The target is cell division protein SepF from Candidatus Thermoplasmatota.

Target sequence: MAFWRRKRGKYIDLADYEVEEPEVAEAERAVYVVELGDPDQLRKVKELIEREYVVVFDLTPMMENEFGIKKIASELAEAAKDYGGDAAFIDPGRIIMYVPRGMRIRRQRIRLAAE

Starting nanobody, numbered sequentially along the chain: QVQLQESGGGLVQAGGSLRLSCAASGSISSFDFLGWYRQAPGKLRELVAAITSSGSTYYADSVKGRFTISRDNAKNTVYLQMNSLKAEDTAVYYCNASTMDEWDFNIYWGQGTQVTVSS

Folding the sequences together gives this model.
């Protein structure tokens, strides 16, 4: 059986006098998929980048907008630099992935043979 | 490894003209995009004009009809002809070049040249 998830354990030992301080709820780790129709729409979702989510930008609606694509790609590359994250094309000119600090996008495409 | 050096900035009266030049240390024919950005004090850097390897051009609405971008591949130089200058054109102007490959958008910047338009 493949092991597809890491069991995340947090439990309290039942020692009679152990007191755990209240924890601030951790931000949910999430991936957002954002469809962009023009480069000005990027500002509407800049909070996702600032809050350190993984964001997949789908530029399919604007694939013929060469300058818009370059503007978005430039802004995401600068955001990655400024926030310590990473940005790369998953599909050049169509899909850009942004990852926050602590993550990197490997520049390696693993291709598996069809059965 | 590409170096970009701007020149041609300075002080000019409103209504006047300037021509900015950007010399590249390598062949400019290899870039997918060449362009000019500007940044006024306290404002975000904005794309002013761009030209692709195929010759397509872009201009910001605020400069259309007044500014012209061009390139001379033999001299490895990009130009910005700025006519009918206004006080709001006052900014540091940056030359920019970029390439897009399978994974990355690679960006190169010049050091900037000051343009000041006096009324």
């Amino acid at each position: 059986m493949a092991f597809w998830r890491r069991k995340r354990g947090k439990y309290i030992d039942l020692a009679d006098y152990e007191v755990e301080e209240p924890e601030v709820a951790e931000a949910e780790r999430a991936v957002y998929v954002v469809e962009l129709g023009d480069p000005d729409q990027l500002r509407k979702v800049k909070e996702l980048i600032e809050r350190e989510y993984v964001v997949v930008f789908d530029l399919t609606p604007m694939m013929e907008n060469e300058f818009g694509i370059k503007k978005i790609a430039s802004e995401l590359a600068e955001a990655a630099k400024d926030y310590g994250g990473d940005a790369a094309f998953i599909d050049p000119g169509r899909i850009i992935m942004y990852v926050p600090r602590g993550m990197r996008i490997r520049r390696q495409r693993i291709r598996l043979a069809a059965e | 490894q590409v170096q970009l050096q701007e020149s041609g900035g300075g002080l000019v009266q409103a209504g006047g003209s300037l021509r900015l030049s950007c010399a590249a240390s390598g062949s400019i024919s290899s870039f997918d995009f060449l362009g000019w950005y500007r940044q006024a004090p306290g404002k975000l850097r904005e794309l002013v004009a761009a030209i692709t390897s195929s010759g397509s051009t872009y201009y910001a609405d605020s400069v259309k009809g007044r500014f012209t971008i061009s390139r001379d591949n033999a001299k490895n130089t990009v130009y910005l002809q700025m006519n009918s200058l206004k006080a709001e054109d006052t900014a540091v102007y940056y030359c920019n070049a970029s390439t897009m490959d399978e994974w990355d958008f690679n960006i190169y910047w010049g050091q900037g040249t000051q343009v000041t338009v006096s009324s």

All structures and binding outcomes described here are computational predictions, not measurements.

## Variant 1

The mutation p.Glu102Met sharply lowers the predicted affinity of the starting design, which is the first running best. Binder Glu102, in CDR3, forms a salt bridge with target Arg109, and with methionine there the complex cannot be modelled reliably. Methionine has similar reach but no charge, so loss of the ion pair is a likely cause.

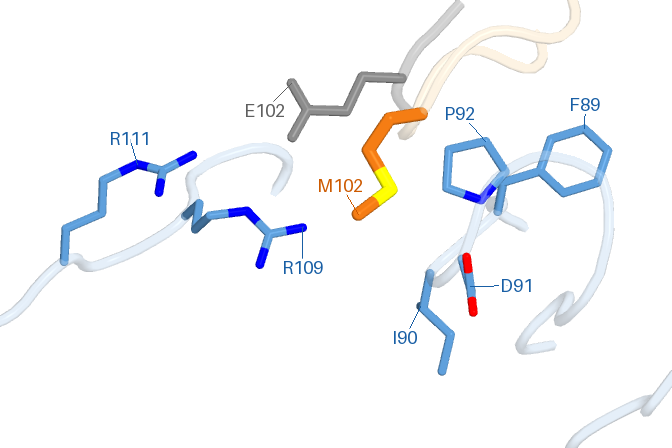
The p.Glu102Met site near target Phe89, Pro92 and Arg109, with the old side chain gray, the new one orange and target residues blue. The close-ups each come from a single predicted structure, whose polar contacts are dashed; some don't hold up in repeat predictions, and the text doesn't count them.

## Variant 2

The predicted effect of p.Phe33Ala with p.Thr52Asn, judged against the running best, is roughly neutral. In CDR1, Phe33 rests against target Glu66, Phe67 and Lys70, whereas the much smaller alanine reaches only Lys70. In CDR2, Asn52 retains threonine's contact with target Phe67 and adds a hydrogen bond to Glu66. The gain may offset the loss. Neither mutation is kept.

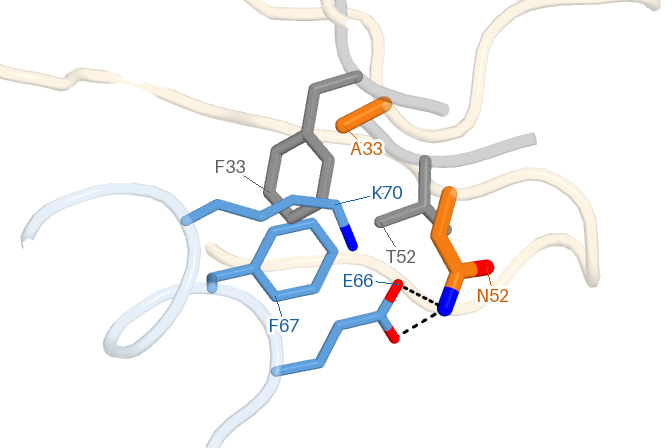
The p.Thr52Asn and p.Phe33Ala sites with target Glu66, Phe67 and Lys70.

## Variant 3

All told, the variant carrying p.Phe33Asn and p.Ser56Ile is predicted to bind far more weakly. Binder Phe33 and Ser56, the latter in CDR2, both lie against target Phe67 in the running best, but the variant's placement is uncertain. It exchanges an aromatic ring for a polar amide and a small hydroxyl side chain for a branched hydrocarbon. Either could disturb this helical patch.

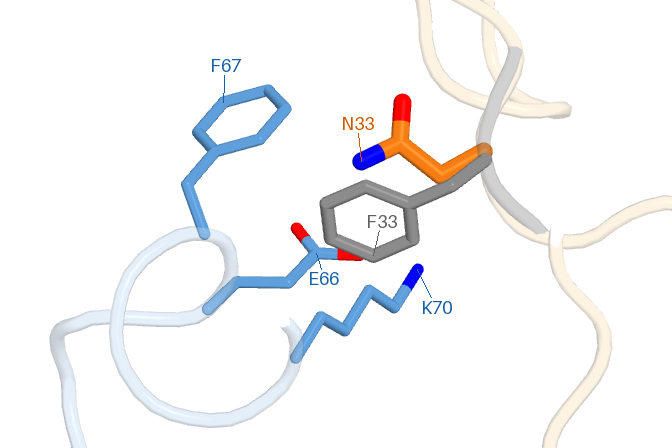
The p.Phe33Asn site with target Glu66, Phe67 and Lys70.

## Variant 4

With p.Ser56Thr and p.Thr99Pro, the nanobody is expected to bind much more weakly than the running best. Ser56 contacts target Phe67, while Thr99 in CDR3 has no consistent partner, and no dependable complex emerges after the changes. Proline may restrict the CDR3 backbone unfavorably, although a cost from threonine's added methyl group cannot be excluded.

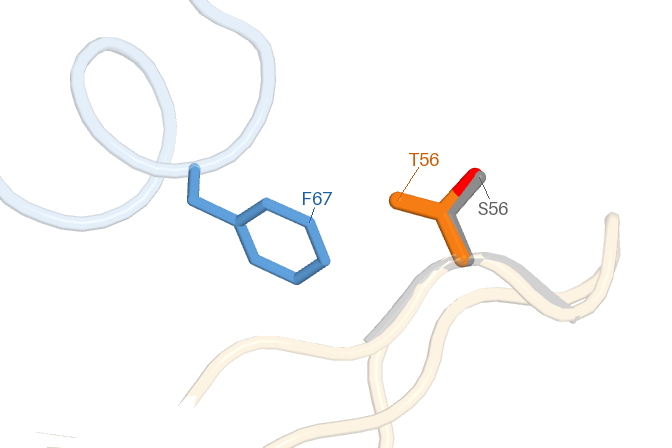
The p.Ser56Thr site beside target Phe67, with the variant superimposed on the earlier design's pose.

## Variant 5

Together, p.Asp104Glu and p.Ile107Trp greatly reduce the computed affinity. In CDR3, Asp104 forms a salt bridge with target Arg107, and Ile107 sits against target Ser74. The variant's contacts are unresolved. A longer acid could misalign the ion pair, and a bulky indole could crowd the target helix, but their effects are not separated here.

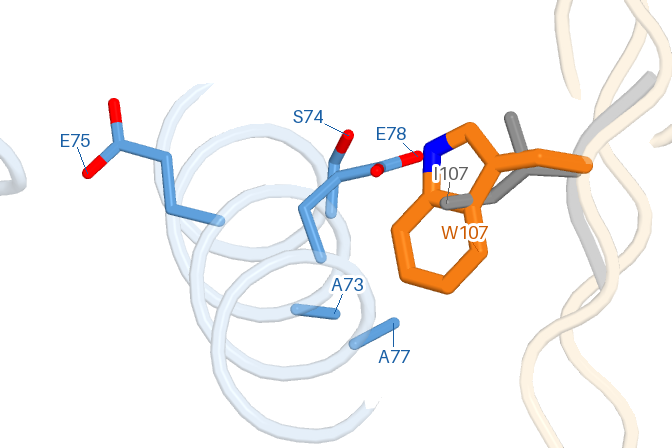
The p.Ile107Trp site near target Ser74, Ala77 and Glu78, with the variant superimposed on the earlier design's pose.

## Variant 6

Relative to the running best, the effect of p.Glu102Ile on predicted binding is a large reduction. The salt bridge to target Arg109 is no longer possible, and the binder finds no well-defined position. Flexible and branched hydrophobic replacements now give the same result, which suggests that the carboxylate is what matters.

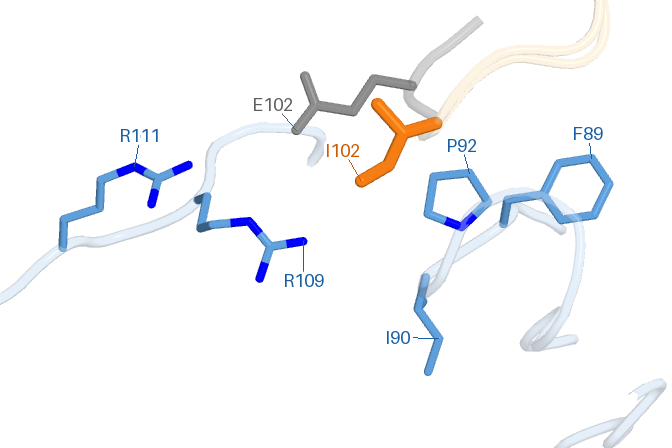
The p.Glu102Ile site near target Phe89, Pro92 and Arg109.

## Variant 7

Overall, the variant combining p.Asp101Tyr and p.Glu102Ile binds far more weakly in the model. Asp101 in CDR3 only grazes target Phe89 and Pro92, while Glu102 pairs with target Arg109. With both acids replaced, the binding mode is uncertain. Since p.Glu102Ile alone incurs a large penalty, the result shows only that tyrosine does not rescue it.

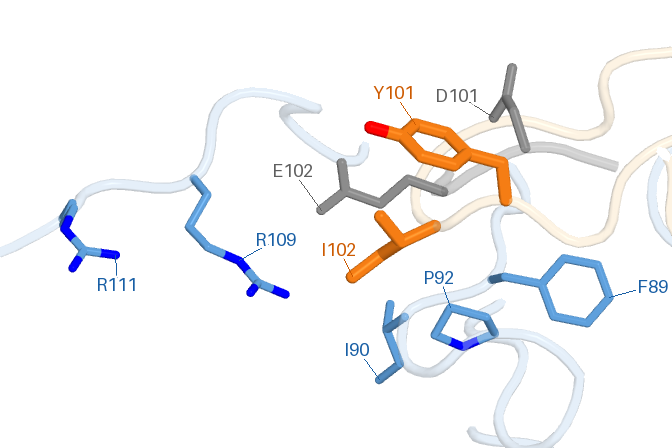
The p.Glu102Ile and p.Asp101Tyr sites near target Phe89, Pro92 and Arg109.

## Variant 8

Given p.Asp32Ser and p.Thr57Ile, the binder is predicted to bind more weakly than the running best. Asp32 in CDR1 makes no persistent target contact, and Thr57 in CDR2 merely brushes target Phe67. The variant cannot be placed with confidence, and such marginal contacts do not explain why.

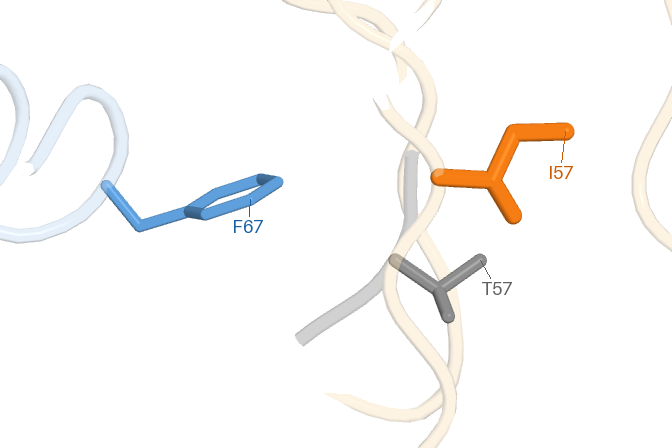
The p.Thr57Ile site beside target Phe67.

## Variant 9

Introducing p.Trp103Tyr causes a steep fall in predicted affinity. Trp103 in CDR3 makes a main-chain hydrogen bond with the backbone of target Phe89, a strand residue, and lies along the target loop formed by Arg107, Gln108 and Arg109. No reliable arrangement is obtained with tyrosine, whose smaller ring may cover that loop less well.

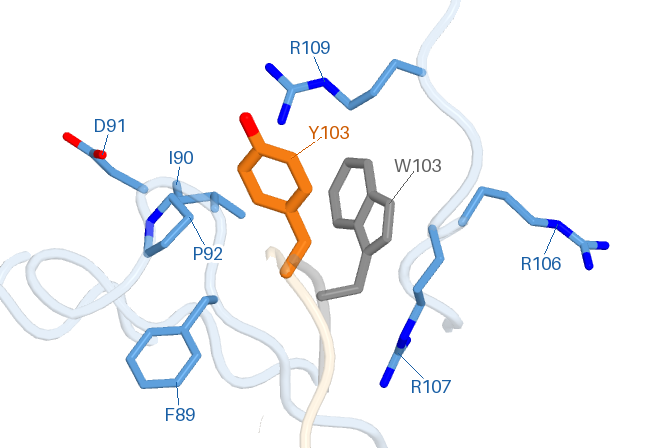
The p.Trp103Tyr site with target Phe89, Arg107 and Arg109.

## Variant 10

Judged against the running best, the computed effect of p.Asp104Glu alone is a reduction in binding. Aspartate pairs with target Arg107, whereas the glutamate variant has no settled orientation on the target. Because the charge is conserved, the extra methylene group probably spoils the local geometry.

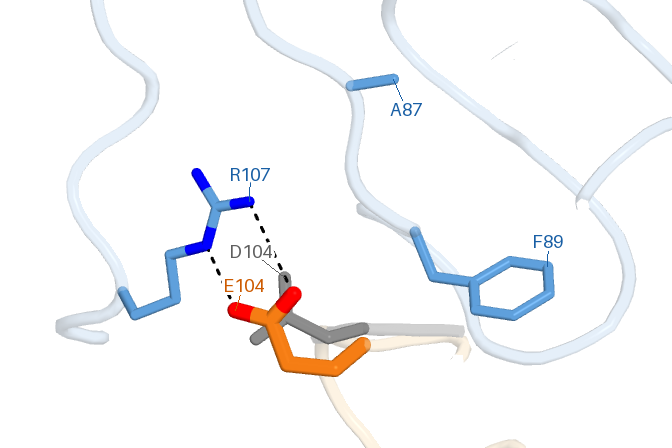
The p.Asp104Glu site with target Ala87, Phe89 and Arg107.

## Variant 11

On balance, the p.Ile51Leu variant is predicted to bind much as the running best does. This CDR2 residue has only glancing contact with target Phe67 as either isoleucine or leucine, consistent with little effect from exchanging hydrophobic isomers. The mutation is not retained.

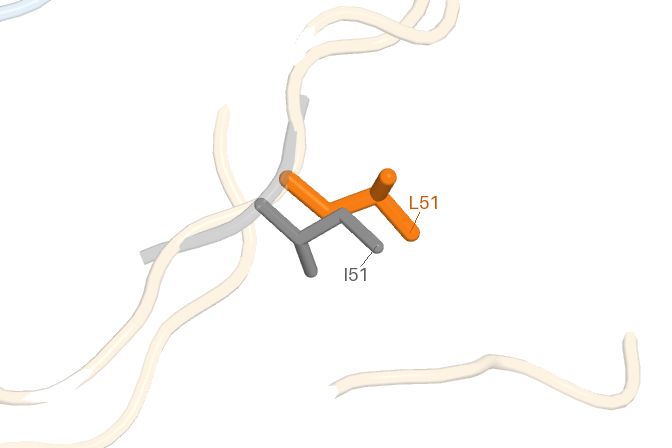
The p.Ile51Leu site, with no target residue near enough to be drawn.

## Variant 12

Carrying p.Thr52Asn and p.Ile107Val, the nanobody is expected to bind more strongly than the running best. Asn52 preserves the contact with target Phe67 and also meets Glu66, whose carboxylate is a natural hydrogen-bond partner for an amide. Val107 touches target Ser74 as isoleucine does. The added hydrogen bond is a plausible source of the gain, but neither mutation is tested alone. Both enter the running best.

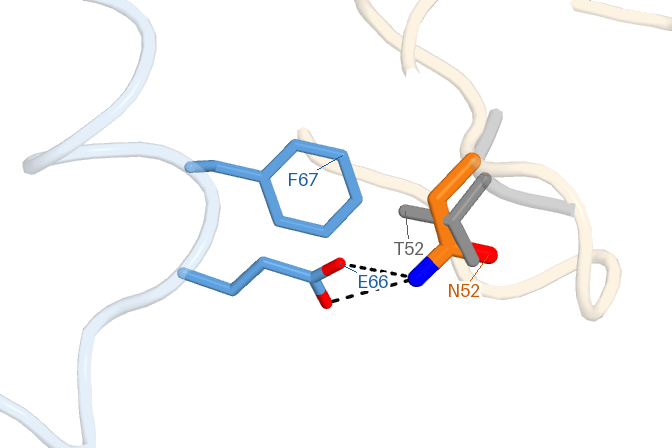
The p.Thr52Asn site with target Glu66 and Phe67.

## Variant 13

The mutation p.Ser56Phe lowers the predicted affinity. Serine fits against target Phe67, but the larger phenylalanine makes only slight contact with it. An aromatic neighbor does not guarantee ring stacking, and this position appears better suited to a small side chain.

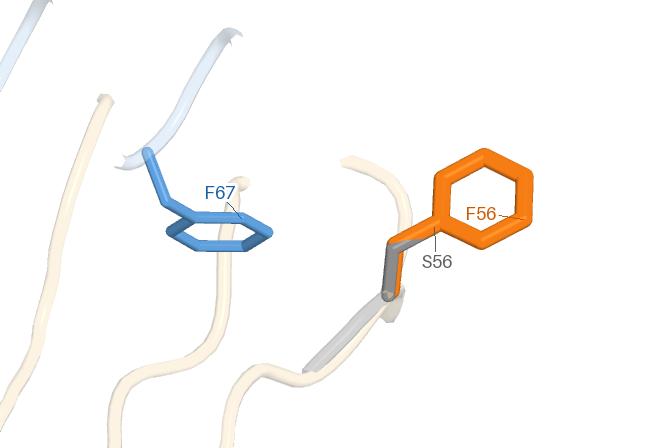
The p.Ser56Phe site beside target Phe67.

## Variant 14

The joint effect of p.Phe33Ser and p.Trp103Tyr, compared with the running best, is a drop in predicted binding. Ser33 keeps target Lys70 but loses Glu66 and Phe67. Tyr103 retains the backbone bond to target Phe89 and hydrogen-bonds to Arg109, while trading contact with Arg107 and Gln108 for Ile90 and Pro92.

Elsewhere, binder Glu102 loses its salt bridge and Ser56 leaves target Phe67. New contacts from binder Leu44, Glu102 and Asp104 to target Arg43, Pro92 and Arg107, respectively, apparently do not compensate.

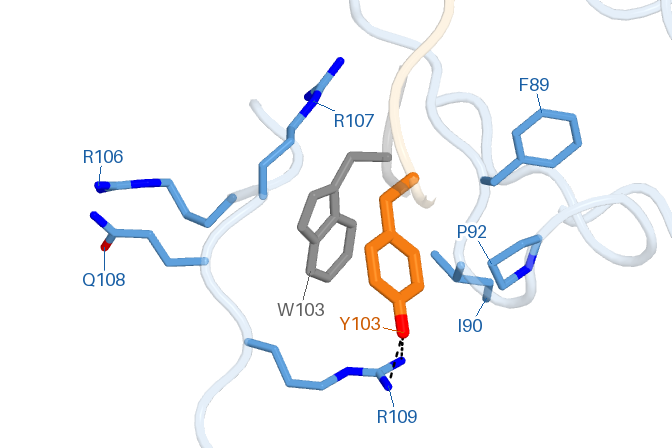
The p.Trp103Tyr site with target Phe89, Ile90, Pro92 and Arg107 to Arg109.

## Variant 15

All told, the p.Thr57Ile variant is predicted to bind more strongly. Like threonine, Ile57 only skims target Phe67, but binder Tyr37 gains a hydrogen bond to target Lys70, so the benefit may be indirect. The different result in variant 8 could reflect the accompanying p.Asp32Ser or the earlier background. The running best now includes Ile57.

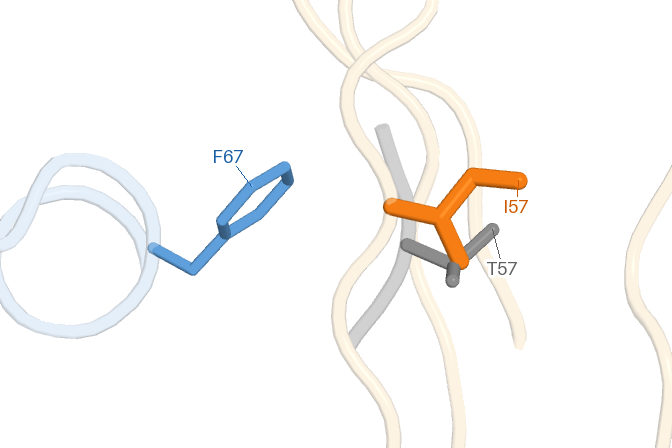
The p.Thr57Ile site next to target Phe67.

## Variant 16

With p.Ser98Asp, the binder is modelled as binding more strongly than the running best. Ser98 in CDR3 scarcely reaches target Lys70, whereas aspartate forms a salt bridge with it. Binder Tyr37 gives up its hydrogen bond to that lysine, Leu47 comes to rest against it, and Tyr58 gains contact and a hydrogen bond with target Lys71. Charge pairing on this lysine-bearing helix probably underlies the gain. The mutation is carried forward.

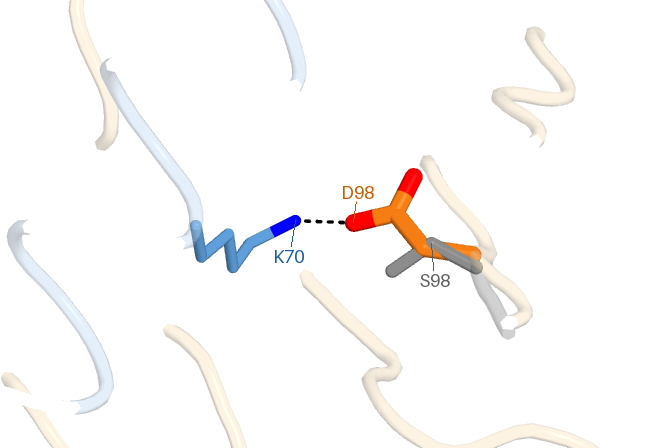
The p.Ser98Asp site with target Lys70.

## Variant 17

Combining p.Asn52Gln and p.Tyr58Arg strongly decreases the expected affinity. In CDR2, Asn52 hydrogen-bonds to target Glu66, while Tyr58 lies against target Phe67 and hydrogen-bonds to Lys71. The variant yields no trustworthy complex. Glutamine may overshoot its partner, and arginine replaces a ring with a positive charge near a lysine. Either could be responsible.

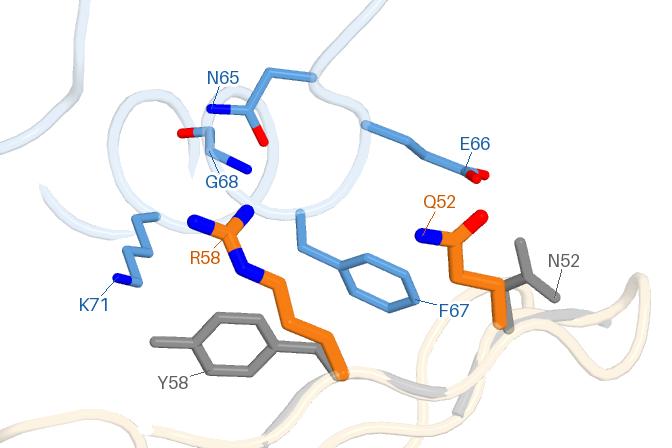
The p.Asn52Gln and p.Tyr58Arg sites with target Glu66, Phe67 and Lys71, with the variant superimposed on the earlier design's pose.

## Variant 18

Against the running best, the predicted effect of p.Ser56Val with p.Trp103Ala is weaker binding. Val56 still contacts target Phe67. Ala103 keeps the backbone bond to target Phe89 and the contact with Arg107, but loses Gln108 and Arg109. Binder Asp104 gains packing against Arg107, while Ala50, Asn52 and Tyr58 lose theirs against target Lys70, Phe67 and Lys71, respectively. Removal of the indole is a plausible cause, although valine may contribute.

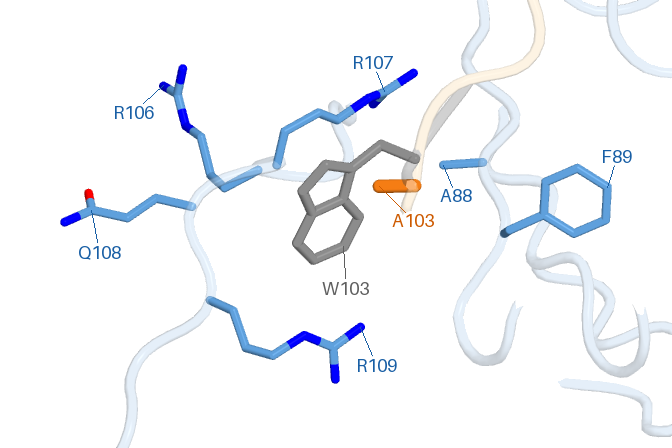
The p.Trp103Ala site with target Phe89 and Arg107 to Arg109.

## Final design

The best design overall is variant 16, which carries p.Thr52Asn, p.Thr57Ile, p.Ser98Asp and p.Ile107Val. It is predicted to bind far more strongly than the starting nanobody, and its interface is modelled with confidence.

Final sequence: QVQLQESGGGLVQAGGSLRLSCAASGSISSFDFLGWYRQAPGKLRELVAAINSSGSIYYADSVKGRFTISRDNAKNTVYLQMNSLKAEDTAVYYCNADTMDEWDFNVYWGQGTQVTVSS

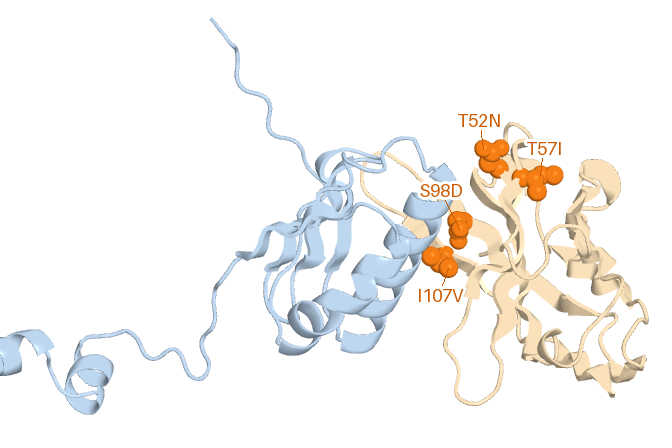
The final complex, with the target pale blue, the binder pale orange and side chains that differ from the start as orange spheres.

## What the predictions favor

At the target's Phe89 strand and Arg107 to Arg109 loop, the predictions favor an aromatic residue flanked by acids. Binder Trp103 supplies the backbone pairing and a broad ring, Glu102 pairs with Arg109, and the short Asp104 pairs with Arg107. Binder Met100 and Phe105 add hydrophobic contact with Phe89, though neither is varied here.

On the target helix, the favored arrangement surrounds Phe67 with binder Phe33, Ala50, a small Ser56 and Tyr58. Polar partners complete it: binder Asn52 for Glu66, Asp98 and Asn96 for Lys70, and Tyr58 for Lys71. Further along, binder Val107 meets Ser74 and framework Trp109 hydrogen-bonds to Glu78. Isoleucine is favored at binder position 57 in this background despite little direct contact.

The clearest changes to avoid in the binder are hydrophobic replacements of Glu102, tyrosine at 103, a longer acid at 104 and phenylalanine at 56. Proline at 99, tryptophan at 107, glutamine at 52, arginine at 58 and small polar residues at 33 also warrant caution, but their predicted penalties come only from paired mutations.